# Mutations in a nanobody against a helix-turn-helix domain protein

The target is a helix-turn-helix domain protein from Eubacteriales, or possibly one domain of it. Its site spans helices and adjoining loops, mixing hydrophobic and charged side chains.

Target sequence: MGLDYKKIGIRIKEERLKLNISQEKLAEMIDVSKEHMSHIECGTTKLSLPTLVKICNALEITPDLILLDSIYKSKEYLKDELAKVTENCSELDFKLIVETSKAIINVNKN

Starting nanobody (VHH): QVQLQESGGGLVQPGGSLRLSCAASGFTFSDHNMYWVRQAPEKGLEWVSVIMRNTGKAYYADSVKGRFTVSRDNAKNTLYLQMNSLKPEDAAQYYCAKVLTAPGNPGTLVRGQGTQVTVSS

The predicted pose of the binder on its target:
């Protein structure tokens, strides 16, 4: 897996929305045009490393939050861990795991 | 433990001014962008301004640009919001905030208790 600029753009949008910052304001903060910021979030331009750093500094996040879907081992690692946890569980247990996982996402359990 | 304490809210007439303060502790204040956000009754949380950690450069929502000024004093761990030419639509609970860097839910804002700004016509 290489860089997936559409998924990168989606994750940038998600992190921006956590701060309630408009696309136009983020563009202003990182000194790019509103149109360029739109292209970044839509994945229609190749995000440069300097621009990625500006975005991360403006949003106060690490680049791993933006690159999760572009890094094969990170996604594959999480899939492998989930598979290990759910190995040999019943269908009922699996349904409960899914519901529990929704609750855990915002609480921080591992 | 991150602590943010807002103060300086109150009742003001349209066109009036208020200065909000936010005392911060429990983190290295100078390492973080600092935010002002607000919430009016029956409305969602609205981003108001940010002041950047390194440059001190400030950015504002269009609705407040030219009327509000954010500033920070890193030596006193204090964030300020000068609000001039206040309008009825500025009435809200105002919060100072910073980005949460702890594990669990990174990239979201942690806020103080807020201070109420009321603009009566």
């Amino acid at each position: 897996m290489g860089l997936d600029y559409k998924k990168i753009g989606i994750r940038i949008k998600e992190e921006r929305l956590k701060l309630n910052i408009s696309q136009e304001k983020l563009a202003e903060m990182i000194d790019v045009s509103k149109e360029h910021m739109s292209h970044i979030e839509c994945g229609t331009t190749k995000l440069s490393l300097p621009t990625l750093v500006k975005i991360c500094n403006a949003l106060e996040i690490t680049p791993d939050l933006i690159l999760l879907d572009s890094i094969y081992k990170s996604k594959e690692y999480l899939k492998d861990e989930l598979a290990k946890v759910t190995e040999n569980c019943s269908e009922l247990d699996f349904k409960l795991i899914v519901e529990t996982s929704k609750a855990i996402i915002n609480v921080n359990k591992n | 433990q991150v602590q943010l304490q807002e103060s300086g809210g109150g009742l003001v007439q349209p066109g009036g001014s208020l200065r909000l303060s936010c005392a911060a502790s429990g983190f290295t204040f100078s390492d973080h962008n600092m935010y002002w956000v607000r919430q009016a009754p029956e409305k969602g949380l609205e981003w108001v301004s940010v002041i950047m950690r390194n440059t001190g450069k400030a950015y504002y929502a269009d609705s407040v640009k030219g009327r509000f000024t954010v500033s920070r004093d890193n030596a006193k761990n204090t964030l300020y919001l000068q609000m001039n030419s206040l309008k009825p639509e500025d009435a809200a609970q105002y919060y100072c905030a910073k980005v949460l860097t702890a594990p669990g839910n990174p990239g979201t804002l942690v806020r103080g208790q807020g201070t109420q700004v009321t603009v009566s016509s």

Both chains are numbered sequentially, without an antibody numbering scheme. The target site includes the hydrophobic L19, I21, M29 and A58, the basic K18 and K25, and the acidic E28 and E60. All structures and binding outcomes here are predicted rather than measured. Each step mutates the current lead, initially the starting nanobody.

## Y35→S

Y35→S, in CDR1, gives a poorer predicted binder. The tyrosine lies lightly against target L19, I21, A58 and E60, whereas the serine variant cannot be placed reliably on the target. The ring may fill space that serine leaves empty.

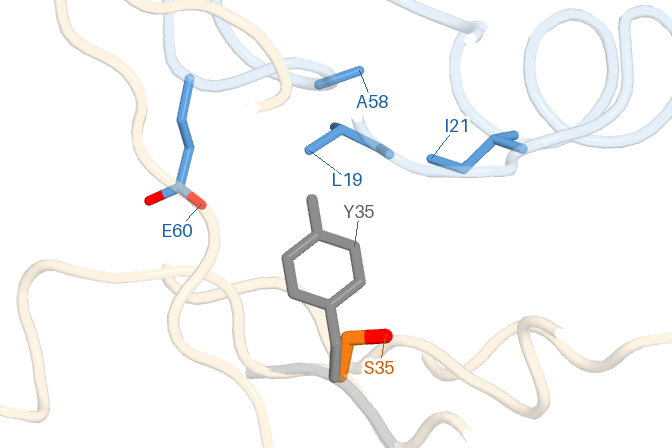
Y35→S overlaid on the lead's pose, with the old side chain gray, the new one orange, and target L19, I21, A58 and E60 blue. In every panel, a dashed line is a polar contact in that particular model; a bond that most other predictions lack is treated as absent in the text.

## D31→E

D31→E, also in CDR1, is computed to be unfavorable. Aspartate only grazes target E60, and with glutamate the binding geometry becomes uncertain. The longer side chain might bring like charges closer, although so slight a contact explains little.

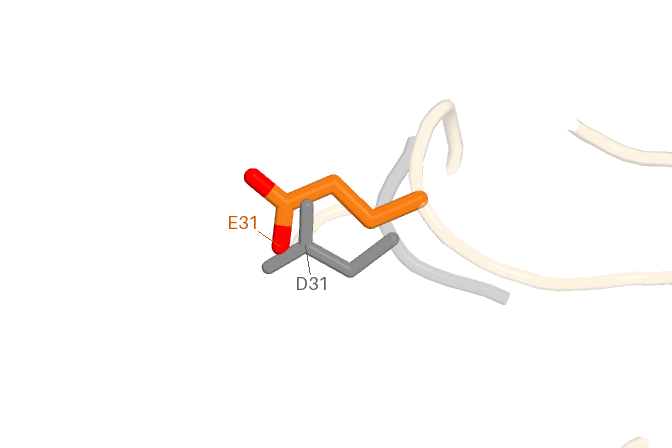
D31→E, with no target residue close enough to draw.

## Y35→I

Y35→I is predicted to destabilize the complex. Without the ring beside target L19, I21, A58 and E60, no dependable arrangement emerges. Since isoleucine and serine both fall short, hydrophobicity alone seems insufficient here.

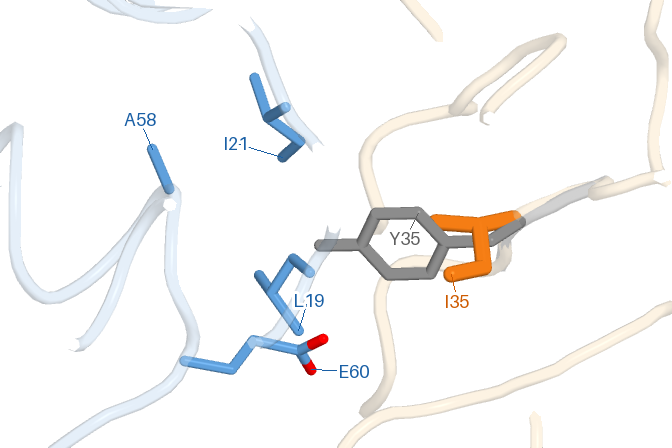
Y35→I overlaid on the lead's pose, beside target L19, I21, A58 and E60.

## V99→I

In CDR3, V99→I yields a poorer predicted binder. Valine rests against target L19 and E60, while the isoleucine variant has no well-defined placement. The spot may be too snug for an extra carbon.

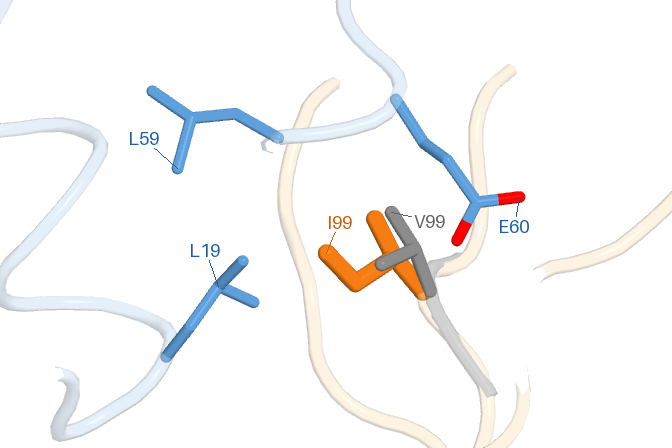
V99→I overlaid on the lead's pose, with target L19, L59 and E60.

## H32→N

The CDR1 mutation H32→N is computed to be unfavorable. Histidine makes marginal contact with target E60, and asparagine leaves the docking uncertain. A smaller, neutral amide may be less able to engage that carboxylate.

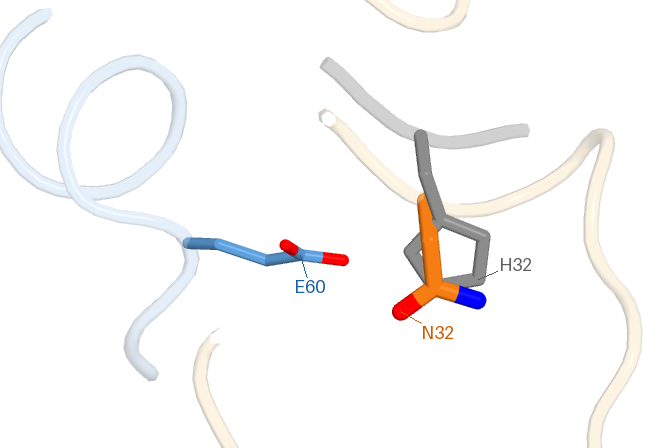
H32→N beside target E60.

## V99→T

V99→T is predicted to destabilize the complex. Threonine keeps the shape with which valine meets target L19 and E60, yet the variant does not dock convincingly. Its hydroxyl probably suits the neighboring leucine less well than a methyl does.

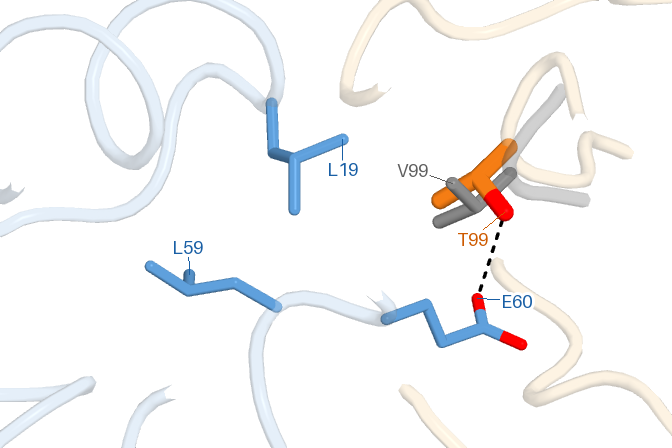
V99→T with target L19, L59 and E60.

## R53→L

R53→L, in CDR2, makes a poorer predicted binder. Arginine forms a hydrogen bond to target N57 and a salt bridge with target E60. Leucine's side chain can supply neither, which plausibly explains why the variant lacks a reliable orientation.

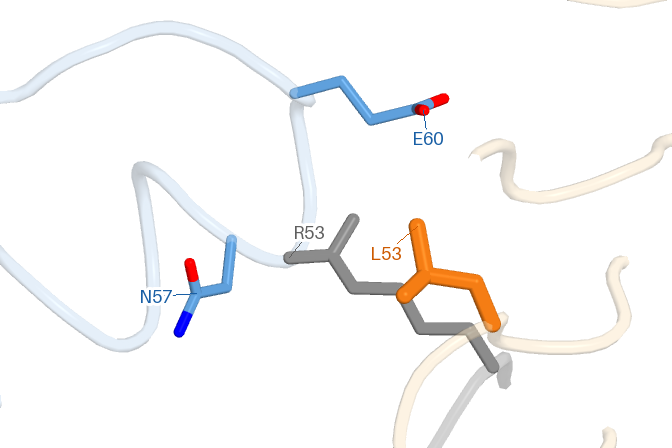
R53→L with target N57 and E60.

## G107→V

G107→V, in CDR3, is computed to be unfavorable. Glycine skims target E15, K18, L19 and I61, and with valine the complex is poorly defined. A branched side chain may crowd this surface or restrict the loop's backbone.

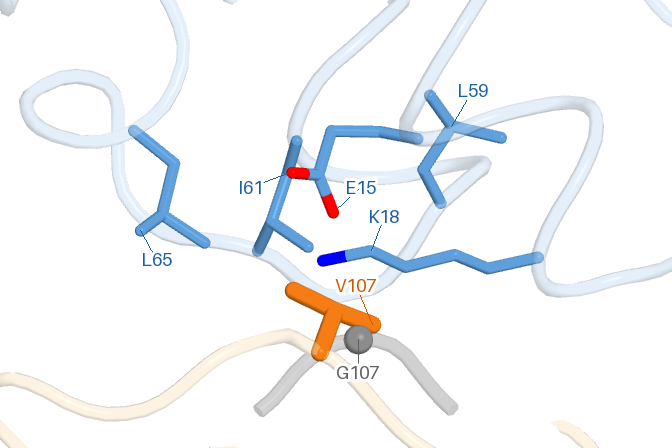
G107→V overlaid on the lead's pose, with target E15, K18, L59, I61 and L65.

## Y59→K

The CDR2 mutation Y59→K is predicted to destabilize the complex. Tyrosine lies against target E28 and M29. Lysine could in principle pair with the glutamate, but the variant finds no settled position, suggesting that the ring's broad surface matters more.

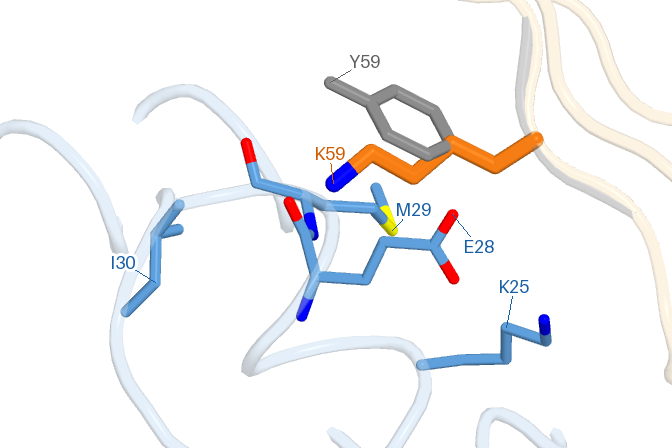
Y59→K overlaid on the lead's pose, with target K25, E28, M29 and I30.

## G104→K

G104→K is computed to be about neutral and is not kept. Neither residue holds a persistent target contact at this CDR3 position, which fits the unchanged outcome.

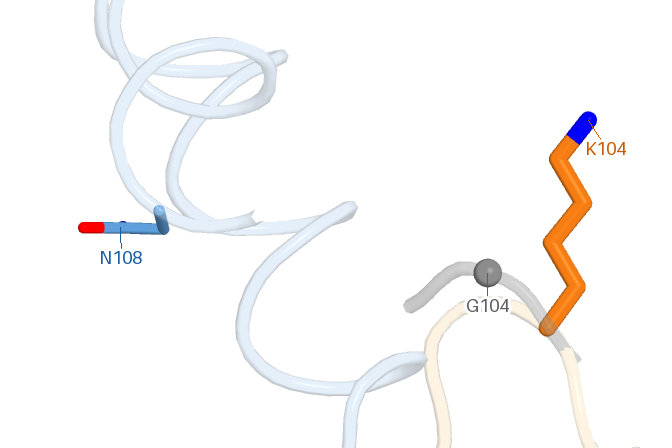
G104→K with target N108.

## R53→Q

R53→Q gives a poorer predicted binder. Arginine's bonds to target N57 and E60 give way to an uncertain interface. Glutamine can form hydrogen bonds but, like leucine, is shorter and uncharged, so reach or charge probably matters in the current lead.

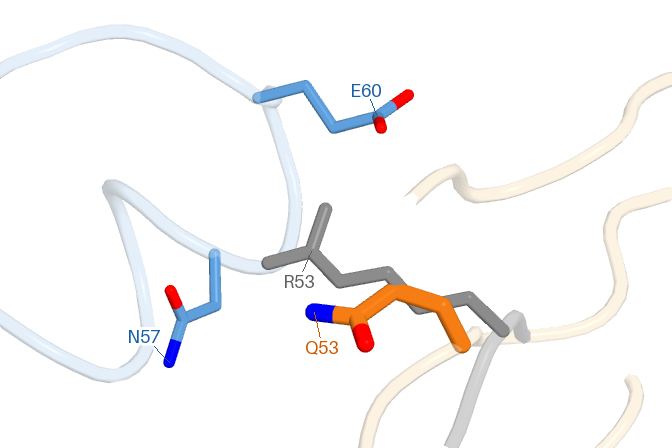
R53→Q with target N57 and E60.

## H32→R

H32→R gives a better predicted binder, which becomes the current lead. Histidine's glancing contact with target E60 is replaced by a salt bridge. Arginine's length and stable positive charge likely provide what histidine and asparagine lack.

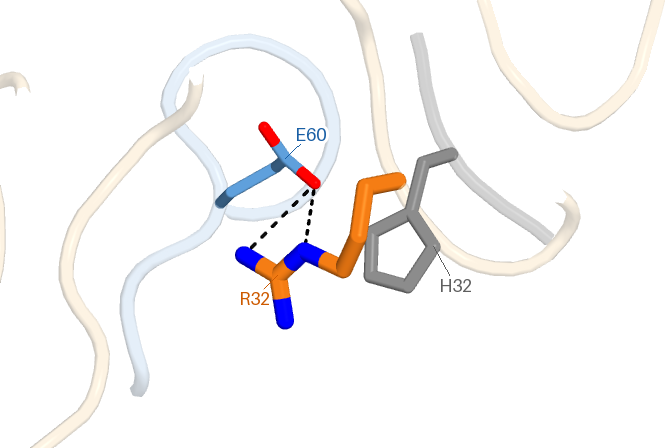
H32→R beside target E60.

## N33→Y

N33→Y, in CDR1, is predicted to destabilize the complex severely. Asparagine hydrogen-bonds to the backbone of target A58 and nestles against target E60, to which its own backbone also bonds. The tyrosine variant has no trustworthy placement, perhaps because the ring cannot fit this close polar network.

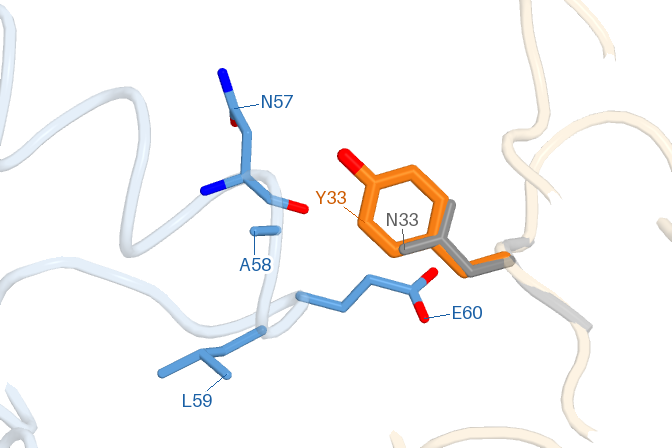
N33→Y overlaid on the lead's pose, with target N57, A58, L59 and E60.

## L109→Y

L109→Y, in CDR3, is computed to be strongly favorable and joins R32 in the current lead. Leucine simply rests against target L19. Tyrosine preserves that contact and adds a hydrogen bond to the same residue's backbone, a combination that probably anchors the loop more firmly.

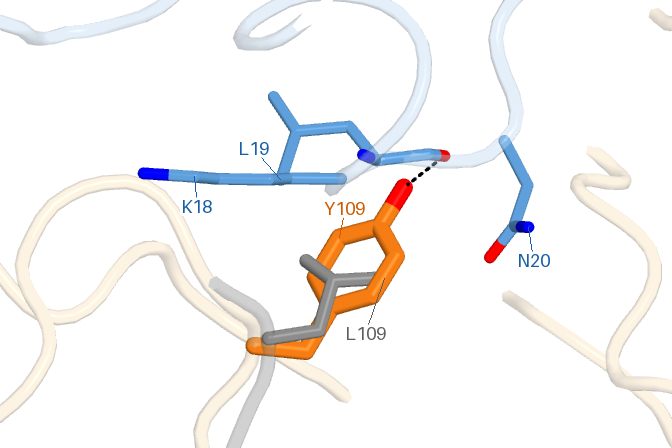
L109→Y with target K18, L19 and N20.

## T108→R

T108→R, in CDR3, yields a poorer predicted binder. Threonine sits against target K18, whereas arginine only brushes target L19. Binder P106 also loses a backbone hydrogen bond to target K18, so repulsion between the arginine and that lysine may shift the loop. Binder N33 gains a hydrogen bond to the backbone of target N57, and binder T101 gains contact with target E60, but these evidently do not compensate.

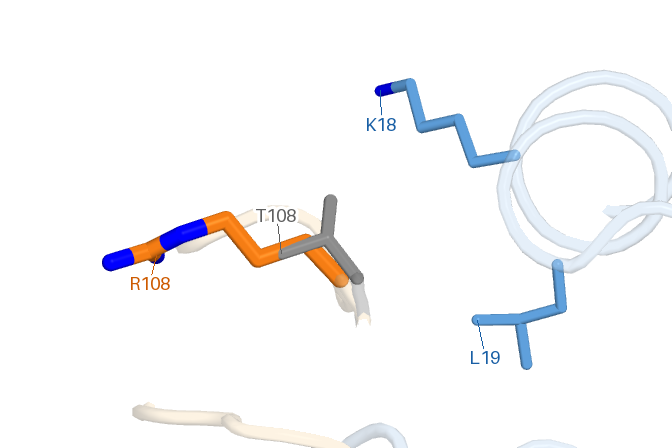
T108→R with target K18 and L19.

## Y35→L

Y35→L is computed to be strongly unfavorable. Tyrosine's contacts with target L19, I21, A58 and E60 are light, yet the leucine variant cannot be positioned with any certainty. Together with serine and isoleucine, this suggests a need for the ring, its hydroxyl at that reach, or both.

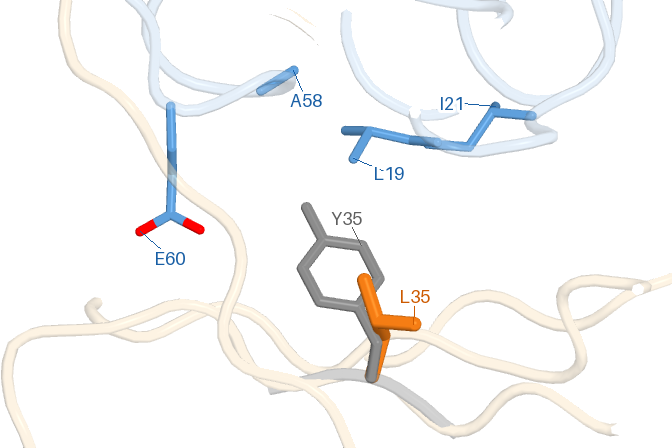
Y35→L overlaid on the lead's pose, beside target L19, I21, A58 and E60.

## L100→S

L100→S, in CDR3, is predicted to stabilize the complex and is carried forward. Neither residue contacts the target consistently, so the contacts do not explain the gain. An effect on loop conformation is possible.

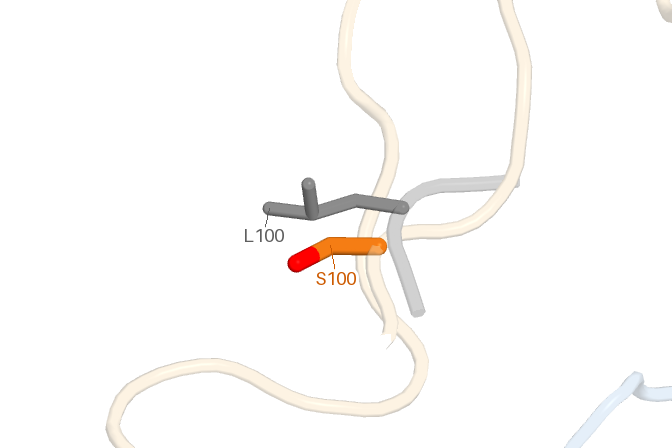
L100→S, with no target residue close enough to draw.

## H32→R, L100→S and L109→Y together

The best design carries these three mutations. It is a far better predicted binder than the start, with a confidently modelled interface.

Final sequence: QVQLQESGGGLVQPGGSLRLSCAASGFTFSDRNMYWVRQAPEKGLEWVSVIMRNTGKAYYADSVKGRFTVSRDNAKNTLYLQMNSLKPEDAAQYYCAKVSTAPGNPGTYVRGQGTQVTVSS

In this model, binder Y35 hydrogen-bonds to the backbone of target A58. Binder R53 no longer shows its initial bonds, and binder K65 lacks its starting salt bridge with target E28. These shifts cannot be assigned to any one mutation.

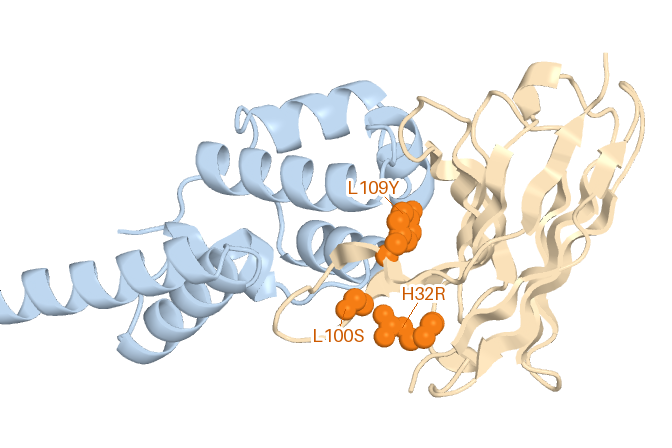
The final complex, with the target pale blue, the binder pale orange, and the side chains of R32, S100 and Y109 as orange spheres.

## What this target wants from a binder

Around target E60 and A58, the predictions favor a long, positive side chain at binder position 32, a compact asparagine at 33 and tyrosine at 35. Arginine is preferred at 53 in the starting design, though its final role is unclear.

Around target K18 and L19, they favor valine at 99, glycine at 107, threonine at 108 and especially tyrosine at 109, which combines packing with a hydrogen bond to the target backbone. Serine is preferred to leucine at 100 despite making no steady contact.

At target E28 and M29, tyrosine is favored over lysine at binder position 59. Binder V50 and M52 also meet target M29, while framework W47, Y60 and D62 engage target K25, but these five positions are untested.

The predictions argue against added bulk at binder positions 33, 99 and 107, a hydroxyl at 99, a longer acid at 31 and arginine at 108. They also warn against treating light contacts as dispensable, since every replacement tried for Y35 gives a poorer predicted binder.